The target is a MarR-type helix-turn-helix protein from Streptomycetaceae, a member of a family of bacterial transcriptional regulators. Its site, approached here by a 123-residue nanobody, consists mainly of a helix near the C-terminus and neighbouring loops. Nothing here was measured: all structures and outcomes are computed predictions.

Target sequence: MGGVPEAHTGWTFLTNHARVLATIAEDHTVRIRDIAAHCRLTERSVQNIISDLERDGYLTHTREGRSNIYRVAPDRSLRHPADQQSTVSDLLSLLAQHDSMRPEHP

Starting nanobody: QVQLVESGGGLVQAGGSLRLSCAASGRNFSEYVFAWFRQAPGKEREFVAAVFRAGGTLYADSVKGRFTISRDNAKNTVFLQMNSLKPEDTAVYYCAASRVYYEDGNYRPSVYWGQGTQVTVSS

Residues are numbered sequentially along each chain, rather than by an antibody scheme. Every mutation is in the nanobody and is made on the running best.

## Round 1: F52V and L58T

The predicted verdict on F52V with L58T is improved binding. In CDR2, F52 lies against the target's S86, D90 and L94, whereas the smaller valine keeps only D90. Threonine at 58 touches the target's W11, as leucine does. The contacts, which mostly shrink, do not explain the gain, and neither mutation can be credited alone. Both are carried forward.

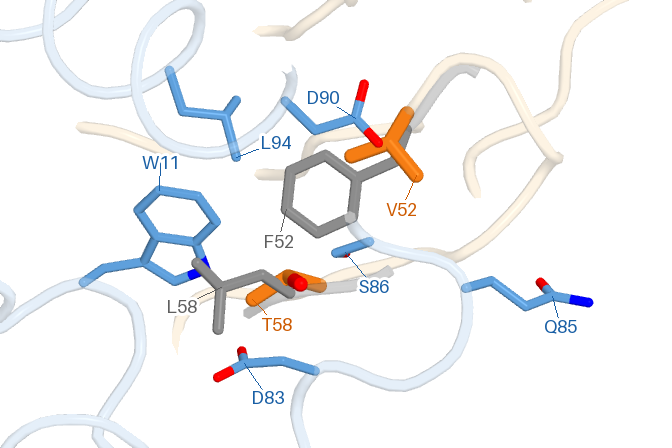
F52V and L58T near target W11, S86, D90 and L94, with old side chains in gray, new ones in orange and target residues in blue. Throughout, dashed lines are the polar contacts of just the one model drawn; only those that persist from model to model count as bonds in the text.

## Round 2: N106Y

The modelled effect of N106Y on target engagement is a large reduction. In CDR3, N106 rests against the target's E26 and D27 and hydrogen-bonds to H28, including its backbone. With tyrosine, the nanobody has no reliable placement. A bulky ring probably cannot reproduce the bonds of the compact amide.

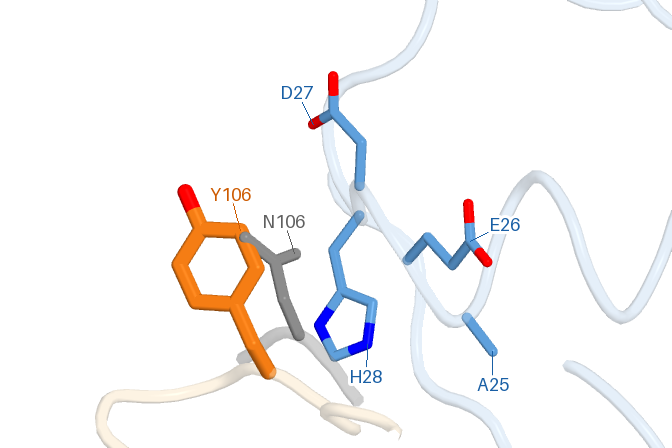
N106Y beside target E26, D27 and H28.

## Round 3: G105H and N106L

Introduced together, G105H and N106L are a major predicted setback, leaving the binding mode uncertain. G105 only grazes the target's H28, and histidine adds bulk there. Leucine is close to asparagine in size, but its side chain cannot hydrogen-bond. Either change could be responsible.

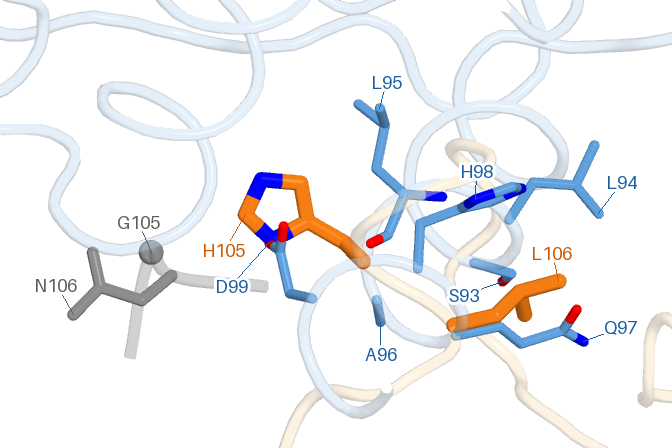
G105H and N106L, with the variant laid onto the earlier design's pose and target S93 to D99 drawn.

## Round 4: F34N and Y107R

With F34N and Y107R, the modelled interface is far worse than that of the running best. F34 in CDR1 hardly meets the target's Q97. Y107 in CDR3 makes a backbone-to-backbone hydrogen bond with target A25 and packs against A25, V72 and P74. No convincing complex emerges for the variant. Charged arginine may suit that nonpolar patch poorly, or losing F34 may disturb the nanobody's own packing.

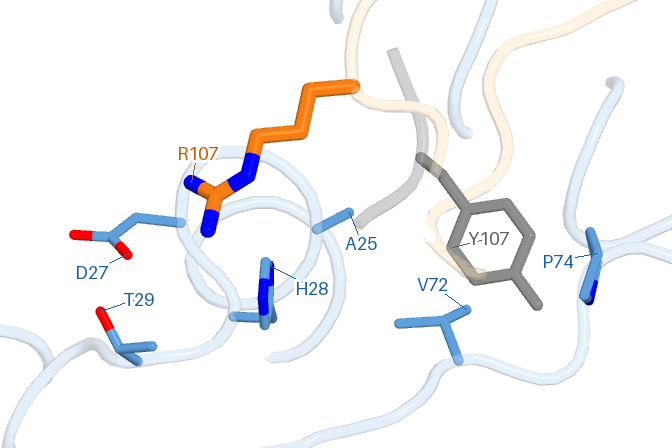
Y107R near target A25, V72 and P74.

## Round 5: G56N and N106T

The expected consequence of G56N with N106T is greatly weakened binding. In CDR2, the backbone hydrogen bond from G56 to target Q85 gives way to simple packing. T106 retains the target's E26 but loses D27 and the bonds to H28. The nanobody shifts, and its V100 and P109 leave target S89 and A96, respectively. Threonine is polar, but may lack asparagine's reach.

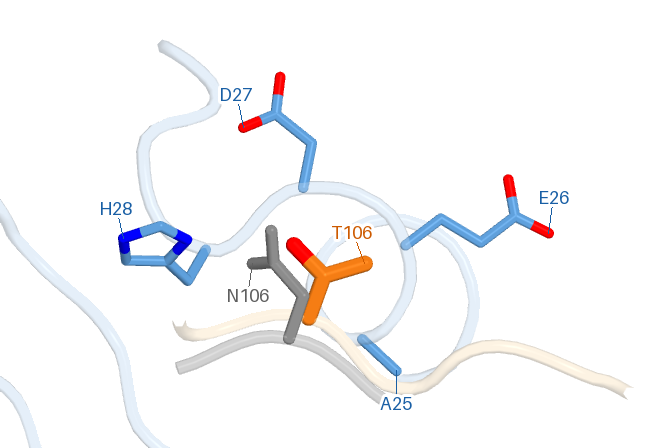
N106T beside target E26, D27 and H28.

## Round 6: V111S

The computed verdict on V111S is sharply reduced binding. V111 in CDR3 sits against A96 and Q97 on the target's helix, and with serine the model cannot settle on a pose. Valine's branched, nonpolar side chain probably provides a fit that a small hydroxyl group cannot.

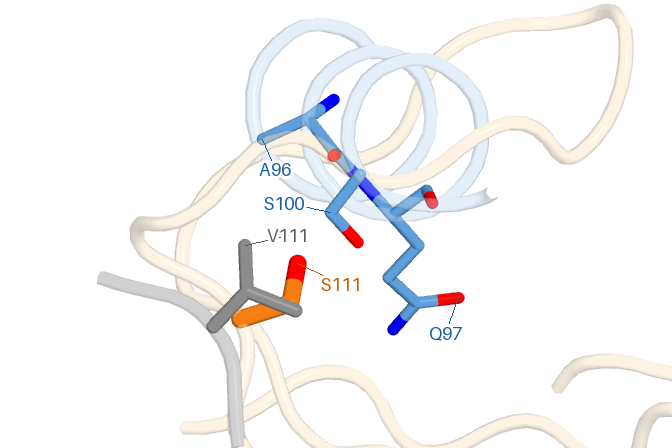
V111S, with the variant laid onto the earlier design's pose, near target A96, Q97 and S100.

## Round 7: T58L and Y107A

T58L with Y107A is predicted to leave target engagement far below the running best. Position 58 loses the target's W11 and finds no steady partner. A107 keeps its backbone bond and packing with target A25, but no longer reaches V72 or P74. The pose moves, and the nanobody's N106 loses target D27 and a bond to H28. The tyrosine ring may brace this loop, though its removal is not tested alone.

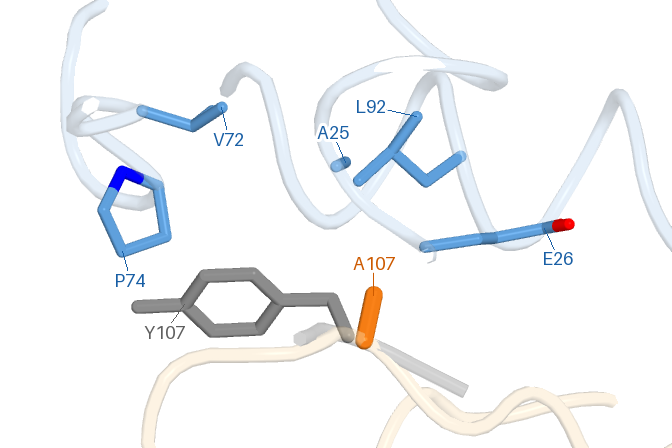
Y107A near target A25, V72 and P74.

## Round 8: V33L

Introduced into CDR1, V33L is a predicted setback. Like valine, leucine packs against the target's D90, S93 and L94, and its backbone bonds to Q97. Farther away, the nanobody's N106 loses target D27. The local contacts offer little explanation, although a longer side chain might crowd the helix.

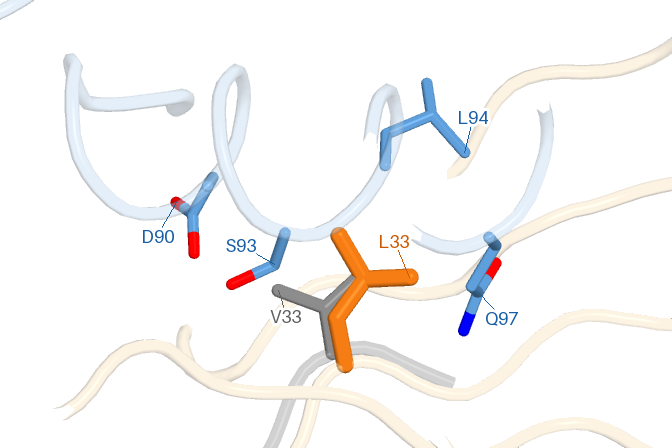
V33L against target D90, S93, L94 and Q97.

## Round 9: D104G

The modelled interface with D104G is about as good as that of the running best. Both aspartate and glycine merely brush the target's H28, so this CDR3 charge seems to contribute little. The mutation is not kept.

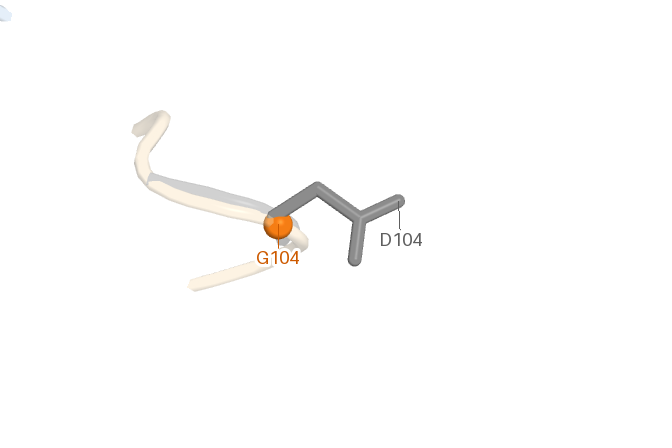
D104G, with no target residue close enough to be drawn.

## Round 10: G56L and N106H

The predicted consequence of G56L with N106H is much weaker binding. The pair replaces the glycine that bonds to target Q85 and the asparagine that bonds to target H28, and no trustworthy pose results. Histidine can hydrogen-bond, but its geometry may be unsuitable, and leucine may restrict a backbone that needs glycine's freedom.

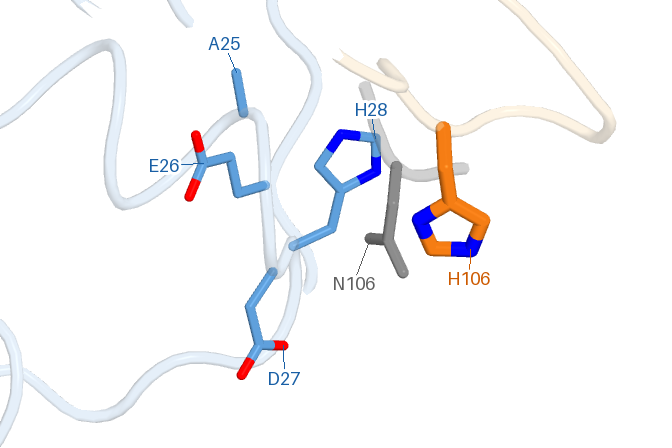
N106H beside target E26, D27 and H28.

## Round 11: V52F and S98T

The predicted verdict on V52F with S98T is reduced binding. Restored F52 regains the target's S86 and L94. In CDR3, T98 still packs against target S93 and Q97 and bonds to Q97, but lacks serine's hydrogen bond to the S93 backbone. The added methyl group may misalign the hydroxyl, though the returning phenylalanine could also be responsible.

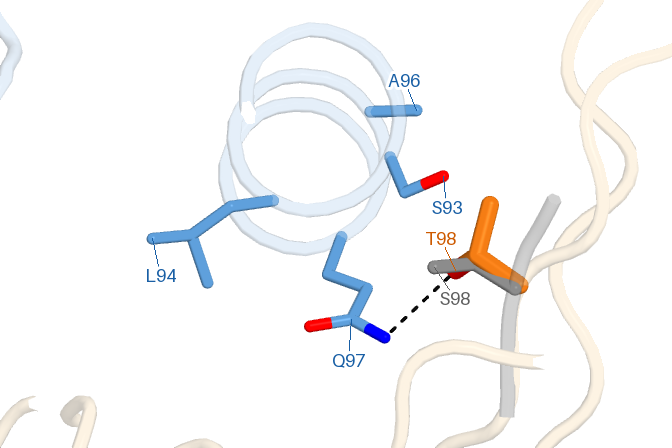
S98T near target S93 and Q97.

## Round 12: T58Y

The modelled effect of T58Y on target engagement is an improvement. Threonine touches only the target's W11. Tyrosine instead hydrogen-bonds to D83 and S86 and packs against D83 and L94. A long ring tipped with a hydroxyl appears well matched to this mix of polar and nonpolar surface. Y58 joins the running best.

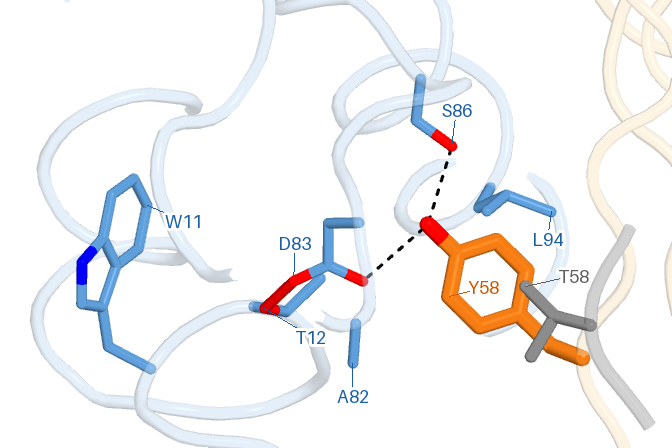
T58Y among target W11, D83, S86 and L94.

## Round 13: Y58L

Introduced next, Y58L is a setback for predicted binding. Leucine touches the target's F13 but gives up the bonds to D83 and S86 and the packing against L94. This supports the inference that hydrophobicity alone does not replace tyrosine's reach and hydroxyl.

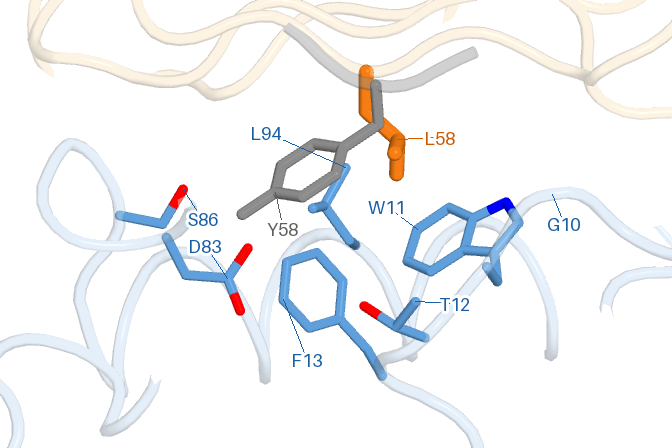
Y58L among target F13, D83, S86 and L94.

## Round 14: N106S and V111Y

With N106S and V111Y, the computed interface is far worse than that of the running best, and its arrangement is uncertain. Serine may be too short to make asparagine's bonds to target H28. Tyrosine may be too large for valine's place against target A96, Q97 and S100. The two effects cannot be separated.

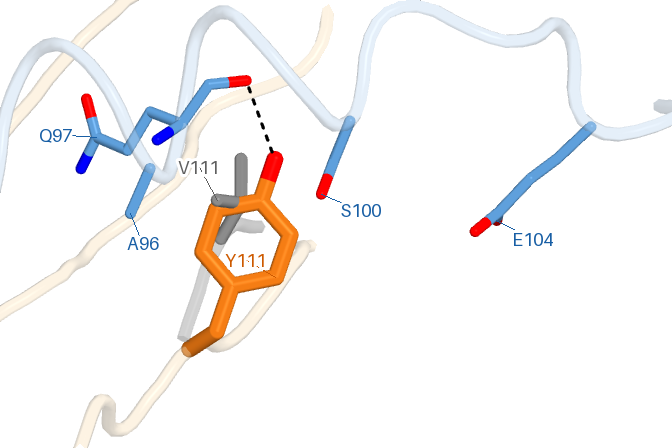
V111Y near target A96, Q97 and S100.

## Round 15: R99M

The expected consequence of R99M is essentially preserved binding. Arginine and methionine at this CDR3 position both have only marginal contact with target S93. Framework R45 loses its contact with target M101, at little apparent cost. The running best keeps R99.

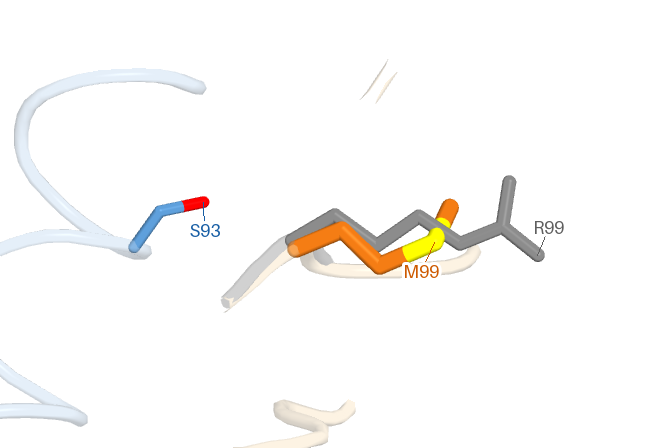
R99M near target S93.

## Round 16: V100M and P109F

The predicted verdict on V100M with P109F is improved binding. In CDR3, M100 keeps valine's contacts with target S89 and L92, reaches P74 and gains a backbone hydrogen bond to S93. F109 keeps proline's contacts with target E26 and A96 and adds L92 and S93. The nanobody's G105 and R108 also gain bonds to target H28 and the E26 backbone, respectively, while its Y107 loses target V72. The larger nonpolar side chains plausibly fill space around the target's L92. Both are kept, and the credit belongs to the pair.

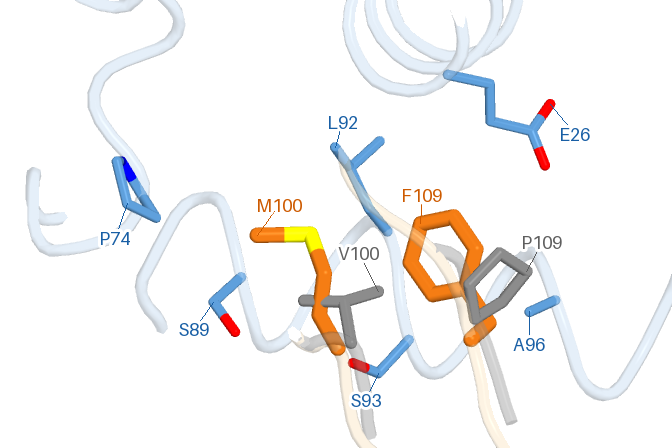
V100M and P109F around target E26, P74, S89, L92, S93 and A96.

## Round 17: A35F and A97F

A35F with A97F is predicted to reduce target engagement severely. The alanines, in CDR1 and CDR3 respectively, only skim the target's Q97. F35 packs against target L94 and Q97, while F97 makes no lasting contact. The nanobody's V33 loses target D90, L94 and its backbone bond to Q97. The added bulk probably displaces existing contacts.

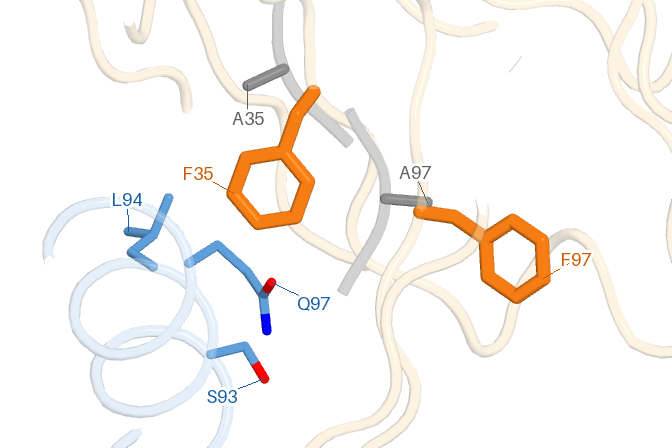
A35F and A97F near target S93, L94 and Q97.

## The overall best design

The design from round 16 is the best, carrying F52V, L58Y, V100M and P109F relative to the start. Its interface is confidently modelled, and its predicted binding is far better than the starting nanobody's.

Final nanobody: QVQLVESGGGLVQAGGSLRLSCAASGRNFSEYVFAWFRQAPGKEREFVAAVVRAGGTYYADSVKGRFTISRDNAKNTVFLQMNSLKPEDTAVYYCAASRMYYEDGNYRFSVYWGQGTQVTVSS

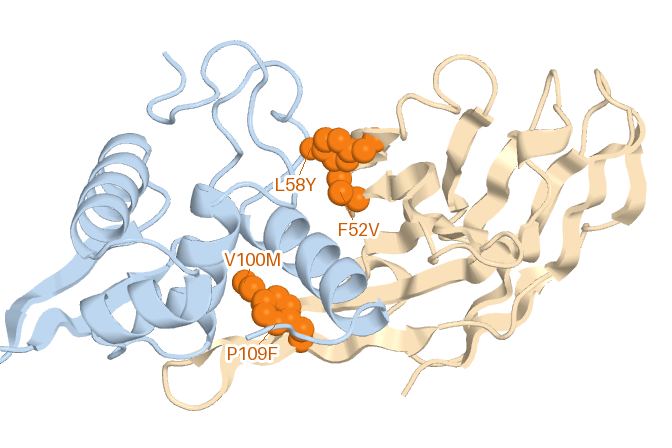
The whole final complex, with the target in pale blue, the nanobody in pale orange and side chains that differ from the start as orange spheres.

## What this target wants

Along the target's helix from S89 to M101, the predictions favor closely fitted side chains: valine at nanobody positions 33 and 111, a small hydroxyl at 98, and the larger nonpolar pair M100 and F109 around target L92. Framework F37 and W113 cover the helix's far end.

In CDR2, they favor tyrosine at 58, bonding to target D83 and S86, in the company of V52, G56 and R53, which forms a salt bridge with target D90. At the target's A25 to H28, they favor N106 for its hydrogen bonds and an aromatic Y107 reaching target P74.

Nanobody positions 99 and 104 tolerate the substitutions tried. The predictions argue against replacing N106 or Y107, putting serine at 111, lengthening V33, or filling both 35 and 97 with rings. Extra bulk appears useful only where it adds contacts while leaving the central ones in place.